Tuning a minibinder against the flagellar export chaperone FlgN

The starting design was a 74-residue minibinder, with an N-terminal loop and two helices, modelled against the helical surface of FlgN from Thalassotalea. All structures here were computed, and every effect on binding is a call based on how a predicted interface was rated, with nothing measured.

The target, possibly one domain of the full protein: MPAPLTVKQLIEHQEASLLALEKLLLQEKDILTKQDPQALVAITEEKQTLLQAIEQGDKSLSLHPHFKRDLENEENAQLLVQAREILERCKTLNQVNGQVIAQSEVAVERMRSSLLEKNSKSTMTYDAKGKKSGGLSRMGIKA

The starting binder: VLRPEYFSLAFSIYAYIFRYFSIIYRFLKRKIDDEDDDDDDDDEKEEEKEETRRMMNFLKAMMSKLLILLLLSQ

The predicted pose of the binder on its target:
């Protein structure tokens, strides 16, 4: 019933998805340096959605009956080159994020404190015992 | 056409985030285990332990989702 997407349209959709993923990977780097784990969860879900779309798009492209024919068109071939270039940038950005994560065992103390602070807000509304919570929080998690 | 490269990318994306959450989880787990040995019945400490356990459960749920995604990306 609906018209199937063309090879060009599939490549353009892949390019858009890869550009969106690149943007998320840049945002992830910022989130990691700011140590905001709630934002990291949200962005991971967005990346998962884009990765599924990219996978589906690549399957559709690979199985398209006109795939080989339409890639003889120089414009379409160039679009695919551009998509590959964006994918390479995504790989590089992800490797940087992986290095940040690999080095993060020292920084986990700061991330942990941020997570616990966000989750303990409702328990610190009354604070007769914890007004100087820094003194009690030293039992193995302090920096 | 892009399949080998995006599978490699997808796997490493999920693996890096899984590792990050597992590092935080292990740190929180160690904290809970040390506090249990302290045998302290302070209500404020019990609230902190409960909050830490909630965070650990949240991280465990996220890591389980990521593990499924890792298996699917292979």
């Amino acid at each position: 019933m609906p018209a199937p997407l063309t090879v060009k349209q599939l490549i353009e959709h892949q390019e858009a998805s890869l550009l969106a993923l690149e943007k998320l990977l840049l945002q992830e780097k910022d989130i990691l340096t700011k140590q905001d784990p709630q934002a990291l969860v949200a962005i991971t879900e967005e990346k998962q959605t884009l990765l599924q779309a990219i996978e589906q798009g690549d399957k559709s492209l690979s199985l398209h009956p006109h795939f080989k024919r339409d890639l003889e068109n120089e414009e379409n071939a160039q679009l695919l080159v551009q998509a590959r270039e964006i994918l390479e940038r995504c790989k590089t950005l992800n490797q940087v994020n992986g290095q940040v994560i690999a080095q993060s065992e020292v920084a986990v103390e700061r991330m942990r404190s941020s997570l616990l602070e966000k989750n303990s807000k409702s328990t610190m509304t009354y604070d007769a015992k914890g007004k100087k919570s820094g003194g009690l929080s030293r039992m193995g998690i302090k920096a | 056409v892009l399949r080998p490269e995006y599978f490699s990318l997808a796997f490493s994306i999920y693996a890096y985030i899984f590792r990050y959450f597992s590092i935080i989880y292990r740190f929180l787990k160690r904290k809970i285990d040390d506090e249990d040995d302290d045998d302290d019945d302070d209500d404020e400490k019990e609230e902190e332990k409960e909050e830490t356990r909630r965070m650990m459960n949240f991280l465990k749920a996220m890591m389980s989702k990521l593990l499924i995604l890792l298996l699917l990306s292979q």

The binder's loop lay across the target's D58, R84 and L87. Its first helix ran along the target, placing I13 against L51, Y16 against N94, and Y20 among L32, L40, I101 and S104. Its second helix made lighter contact with the target's V41 and Q48. This design served as the current lead until another beat it.

The first design was L2F/R3L, which according to the prediction made the binder no better or worse at holding the target. The larger F2 reached the target's L80 and A83 as well as R84 and L87, and L3 leaned on the target's D58. Both positions kept their backbone hydrogen bonds to D58, which may explain the tolerance, since such bonds need no particular side chain. The mutations were not kept.

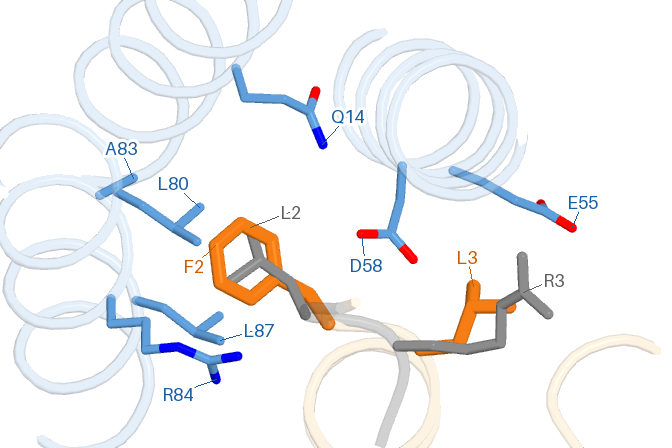
L2F/R3L near the target's D58, L80, A83, R84 and L87, with old side chains in gray, new ones in orange and target residues in blue. The close-ups each come from a single predicted structure, whose polar contacts are dashed; the discussion ignores those that don't recur across predictions.

For I17M/L69F, the predicted outcome against the current lead was a wash. In the first helix, M17 stayed on the target's L40 and traded T44 for K47. In the second, F69 lost the contact leucine had made with the target's Q48. Contacts were reshuffled to no evident benefit, and the lead stood.

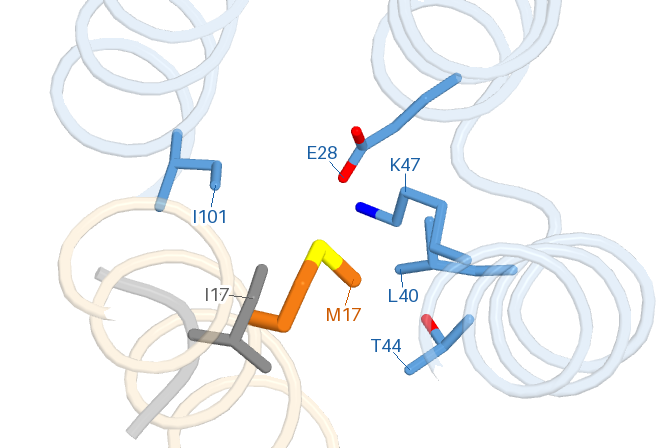
I17M beside the target's L40, T44 and K47.

Predicted binding by E5H/L66F trailed that of the current lead. The loop's E5 had formed a salt bridge with the target's R84, which histidine cannot reproduce, while L66 in the second helix had only grazed the target's T44. The variant could not be placed reliably, so neither mutation could be singled out, and both were dropped.

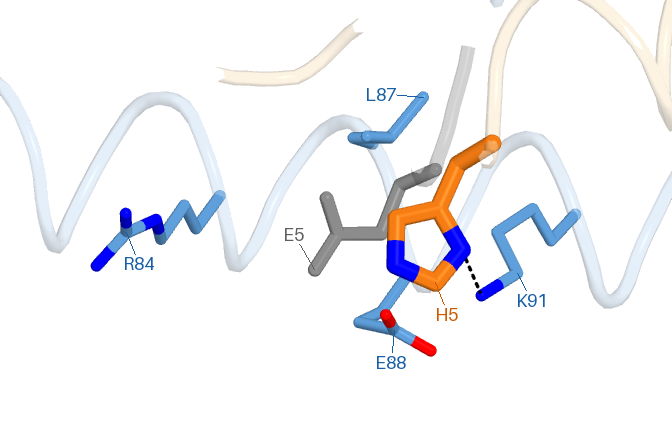
E5H with the target's R84, L87, E88 and K91.

Introduced together, S12L/Y20M/L69Q were a setback for modelled binding. The binder's Y20 had filled a largely hydrophobic patch around the target's L32, L40 and I101, where flexible methionine might be a poor substitute for a flat ring. But leucine also added bulk where S12 had brushed the target's N94, and position 69 turned polar. With no dependable pose, the cause stayed open and the lead stayed put.

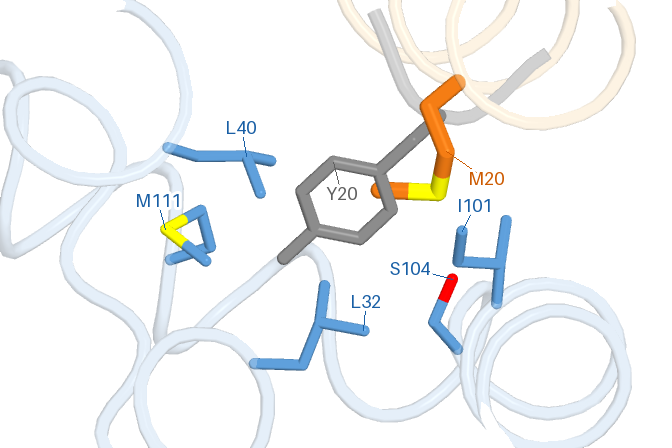
Y20M, laid onto the earlier design's pose, with the target's L32, L40, I101 and S104.

The D43H variant's predicted affinity probably stayed level with the current lead. Neither side chain at this second-helix position touched the target consistently. The pose shifted, bringing the binder's L9 onto the target's L87 and breaking R3's backbone bond to the target's D58, but nothing at the mutated site explained that. It was set aside.

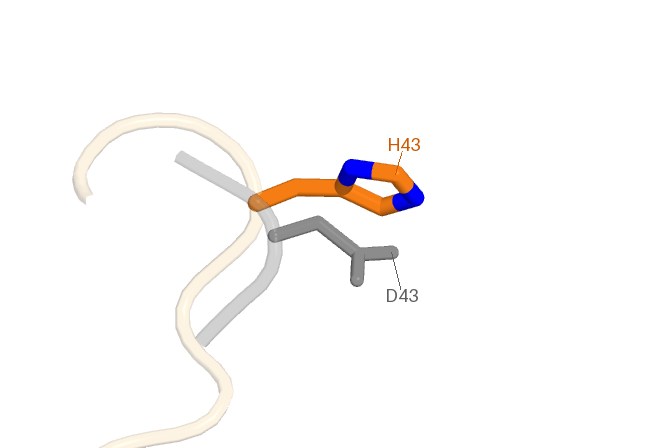
D43H, with the old binder laid onto the new pose and no target residue close enough to draw.

According to the prediction, I13L/Y20F/F27W made the binder worse at holding the target, and the set was discarded. Each mutation altered a first-helix contact: I13 had rested on the target's K47, L51 and N94, Y20 on the L32 patch, and F27 on V108. The swaps changed branching, removed a hydroxyl and enlarged a ring, and the uncertain pose could not show which mattered.

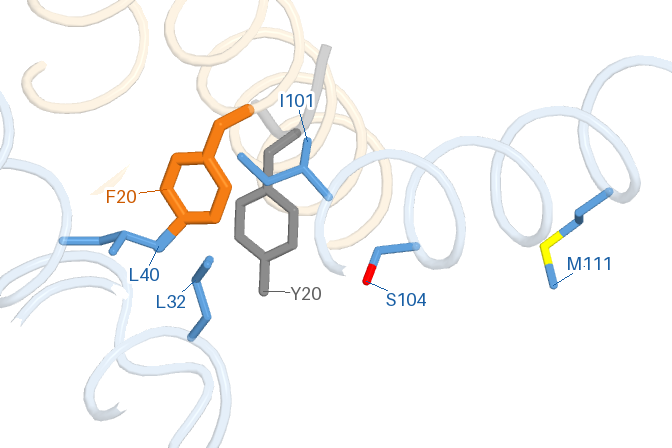
Y20F among the target's L32, L40, I101 and S104.

For I13V alone, the computed outcome was a loss, so isoleucine stayed. Valine is just one carbon smaller, yet no convincing pose emerged. Leucine had also appeared here in a weaker design, so the site by the target's L51 may need both the reach and the branching of isoleucine.

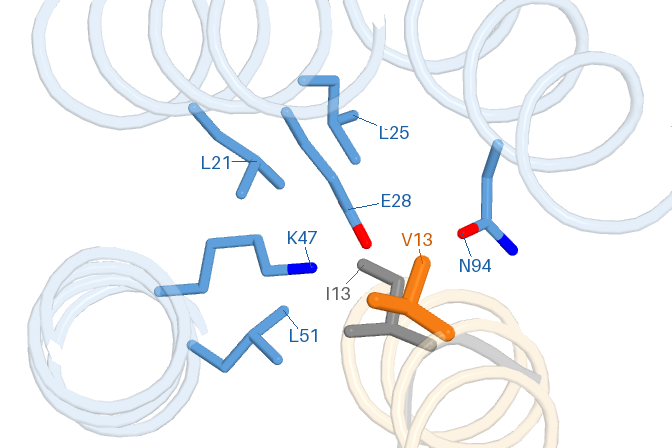
I13V, laid onto the earlier design's pose, near the target's L21, K47, L51 and N94.

Modelled binding by R3Y/E5L/I24D fell short of the current lead. The design took two charges out of the loop, including the partner of the target's R84, and put an acid into the first helix where I24 had made no lasting target contact. Aspartate is a poor helix former and may have contributed, but there was no trustworthy pose to check. None of the three was kept.

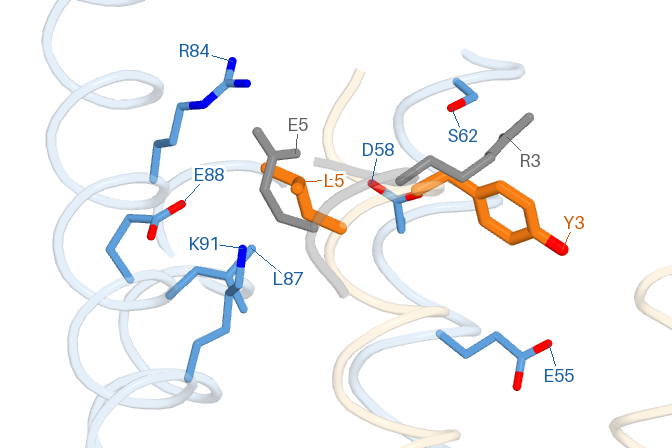
E5L and R3Y near the target's D58, S62, R84 and L87.

Introduced into this binder, Y16N was a predicted improvement. Tyrosine had simply lain against the target's N94 and G98. The compact asparagine hydrogen-bonded to both the side chain and backbone of N94 and touched the target's I101, while the binder's S12 gained a backbone bond to N94. An amide can both donate and accept hydrogen bonds, which plausibly suits this polar spot better than a bulky ring. This became the current lead.

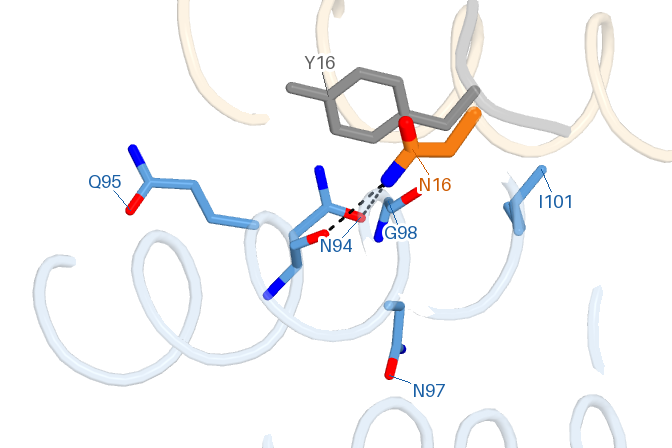
Y16N with the target's N94, N97, G98 and I101.

With E5R/R30Y/D34A, predicted affinity probably rose above the current lead. Reversing the charge at position 5 moved its salt bridge from the target's R84 to E88, though it put arginine near the like-charged K91. Further along, the binder's R30 had paired with the target's E109 while sitting close to R112. Tyrosine gave up both the pairing and the repulsion, packing on the target's R112, L115 and L116 and hydrogen-bonding to the L116 backbone. Position 34 had no regular contact before or after. The credit could not be divided, and all three were carried forward.

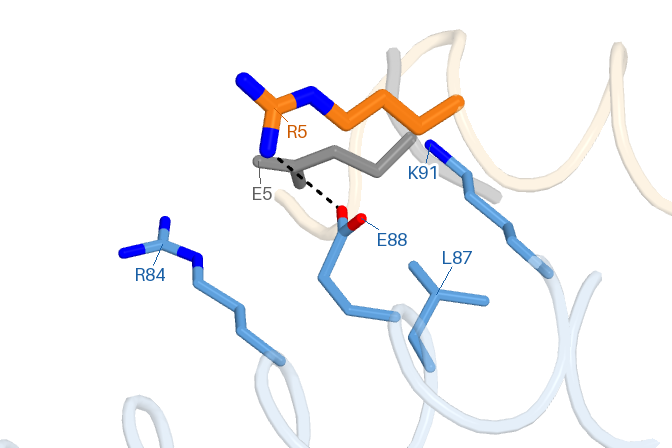
E5R beside the target's R84, E88 and K91.

The prediction had Y6L/E48L/L59D holding the target less well than the current lead. In the loop, L6 kept the target's I54 and exchanged E55 for D58 and L87, while neighboring R5 slipped off the target's K91. Positions 48 and 59 in the second helix stayed clear of the target. The contacts offered no clear explanation, and the design was dropped.

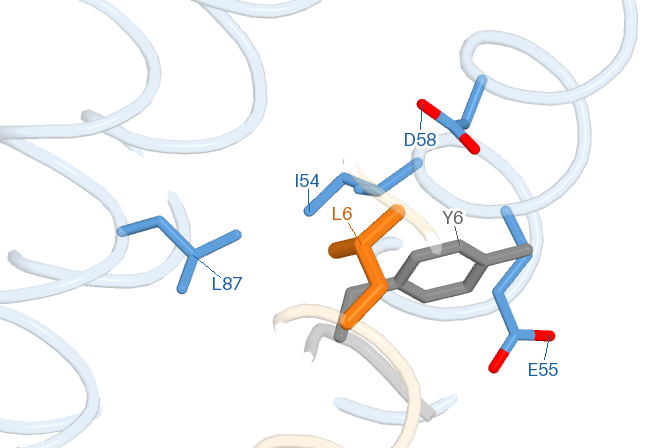
Y6L near the target's I54, E55, D58 and L87.

For V1G, the computed result against the current lead was a wash. Valine had packed on the target's L61, F67 and L80 and made backbone bonds to D58 and R84, whereas glycine merely skimmed R84. The binder's L2 and R3 picked up some packing, perhaps in compensation. The tip of the chain seemed to matter less than its contacts suggested, though valine remained.

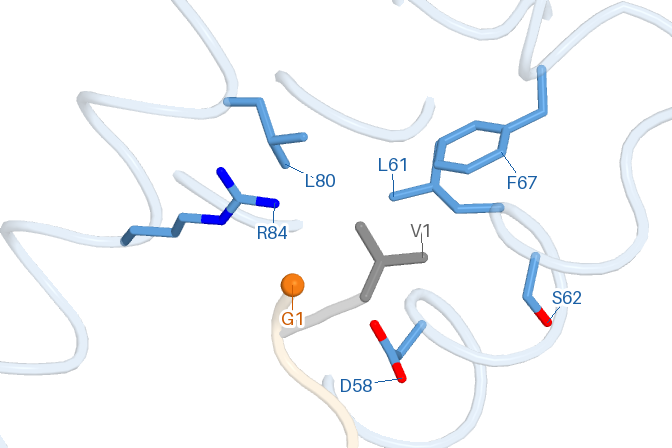
V1G with the target's D58, L61, F67, L80 and R84.

Predicted binding by N16A/D39W trailed the current lead by a wide margin, with no reliable pose. Alanine can supply neither asparagine's side-chain bonds to the target's N94 nor the broad surface tyrosine once offered, which makes it the likelier cause. Still, tryptophan arrived at the same time, at a loop position that had been away from the interface, so that is an inference. Both were rejected.

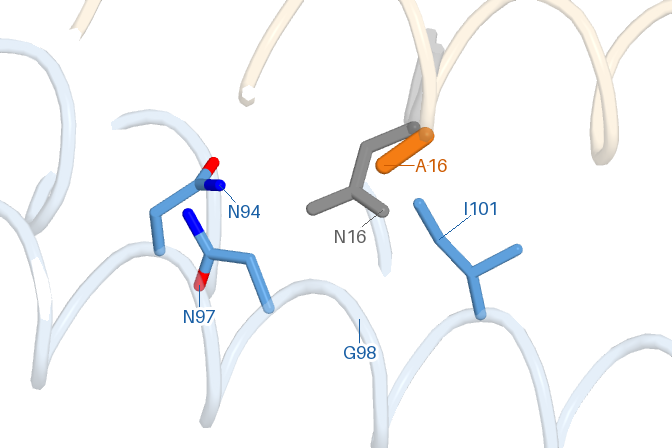
N16A, laid onto the earlier design's pose, with the target's N94, G98 and I101.

Introduced together, S12A/R26K were an improvement for modelled binding. In the first helix, A12 bonded to the target's N94 through its backbone where serine had used its side chain, and K26 gave up arginine's salt bridge with the target's E105. Neither looks like a gain locally, but the pose shifted. The binder's V1 left the target's F67 and L80, R3 met the target's K59, and Y6 reached the target's D58 and S62. That reseating of the loop may have been the benefit, and the pair entered the lead.

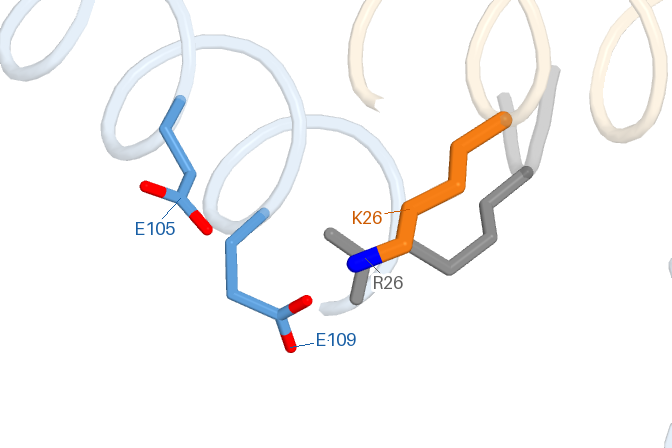
R26K near the target's E105 and E109.

The I23V variant's computed affinity probably climbed above the current lead, and it took over. The smaller side chain kept the target's S104 and E105 and let go of I101 and V108. The binder's F27 also left V108, while Y30 gained the target's M111. Less bulk may have let this end of the helix settle more comfortably, though the contacts alone did not show why.

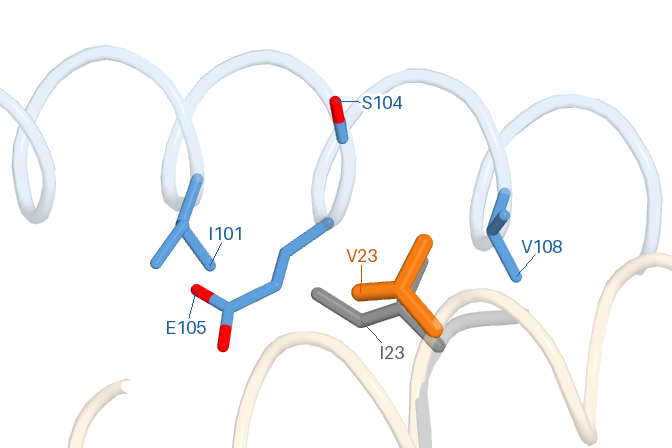
I23V with the target's I101, S104, E105 and V108.

According to the prediction, K29Q/L59Y/L67Q made the binder better at holding the target. In the second helix, Y59 reached the target's V41, which leucine had not steadily touched, and neither glutamine engaged the target. A longer aromatic side chain covering a hydrophobic spot is a reasonable explanation, but it was not tested alone. All three joined the current lead.

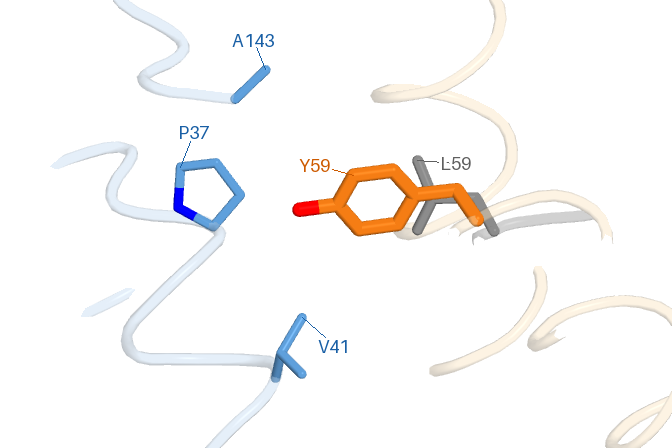
L59Y near the target's P37, V41 and A143.

For F7L/R19H, the modelled outcome was a loss. In the current lead, the loop's F7 sat in a pocket lined by the target's L18, L61, L80, A83 and L87, while L7 made no lasting contact. In the first helix, R19 had formed a salt bridge with the target's E105 and bonded to its G98 backbone. Histidine still packed on I101 and E105, but its only bond was a hydrogen bond to E105. The pose shifted and V1 returned to the target's F67. Either the lost ring or the lost charge could have been responsible, and neither mutation was kept.

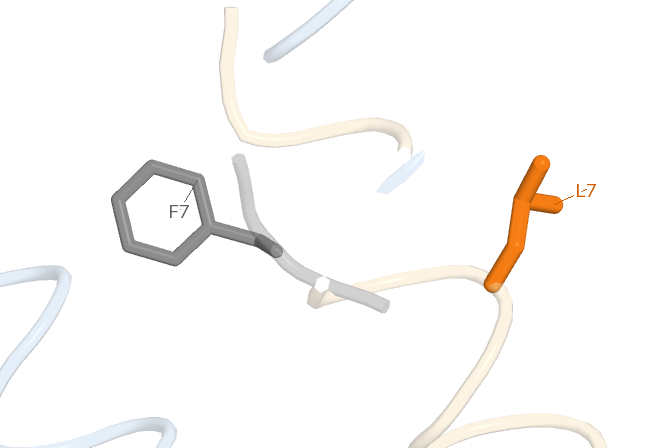
F7L, with the old binder laid onto the new pose and no target residue close enough to draw.

Predicted binding by R3L lagged behind the current lead, so arginine stayed. R3 had formed a salt bridge with the target's D58, hydrogen-bonded to S62 and packed on K59 and L63. Leucine only rested on D58, and the loop slid, pulling the binder's P4 and Y6 off their contacts. The same mutation had been tolerated alongside L2F, when R3 bonded only through its backbone. Arginine apparently became valuable once the loop had reseated.

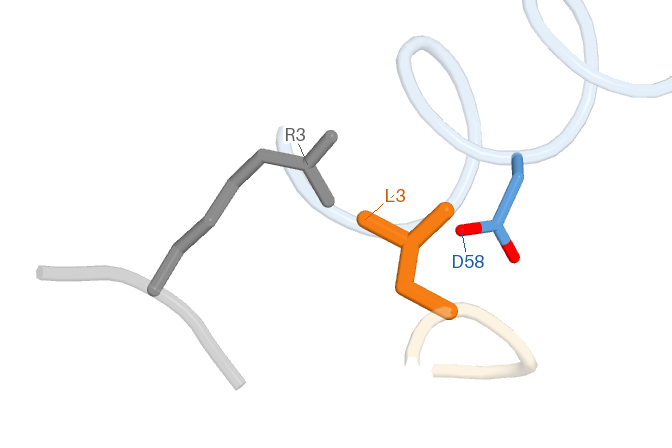
R3L beside the target's D58, with the old binder laid onto the new pose.

The best design overall carried E5R/S12A/Y16N/I23V/R26K/K29Q/R30Y/D34A/L59Y/L67Q. Its predicted binding was far better than the start's, and its interface was modelled with confidence.

The final binder: VLRPRYFSLAFAIYANIFRYFSVIYKFLQYKIDAEDDDDDDDDEKEEEKEETRRMMNFYKAMMSKLQILLLLSQ

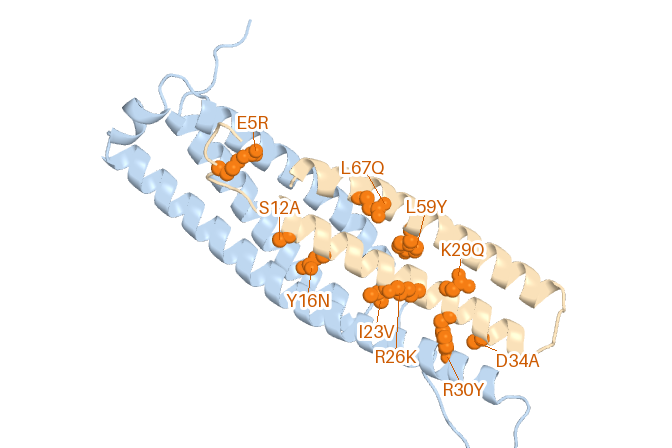
The whole final complex, with the target in pale blue, the binder in pale orange and side chains that differ from the start as orange spheres.

The predictions favor a binder that anchors its loop and lays its first helix along FlgN. In the loop, they favor arginine at position 3 for the target's D58 and S62, and phenylalanine at 7 for the hydrophobic pocket. Along the helix, they favor isoleucine at 13 against the target's L51, a small amide at 16 for N94, and the smaller valine at 23 beside S104 and E105. With less certainty, since these changed only alongside other mutations, they favor arginine at 19 for the target's E105 and tyrosines at 20, 30 and 59 for the surfaces around L32, L115 and V41 respectively.

The predictions argue against shortening position 13, making position 3 hydrophobic once its side chain is engaged, and probably stripping position 16 to alanine or replacing the ring at 7. Nor do they reward contacts for their own sake: extra bulk at position 2 came with no gain, while trimming position 23 helped.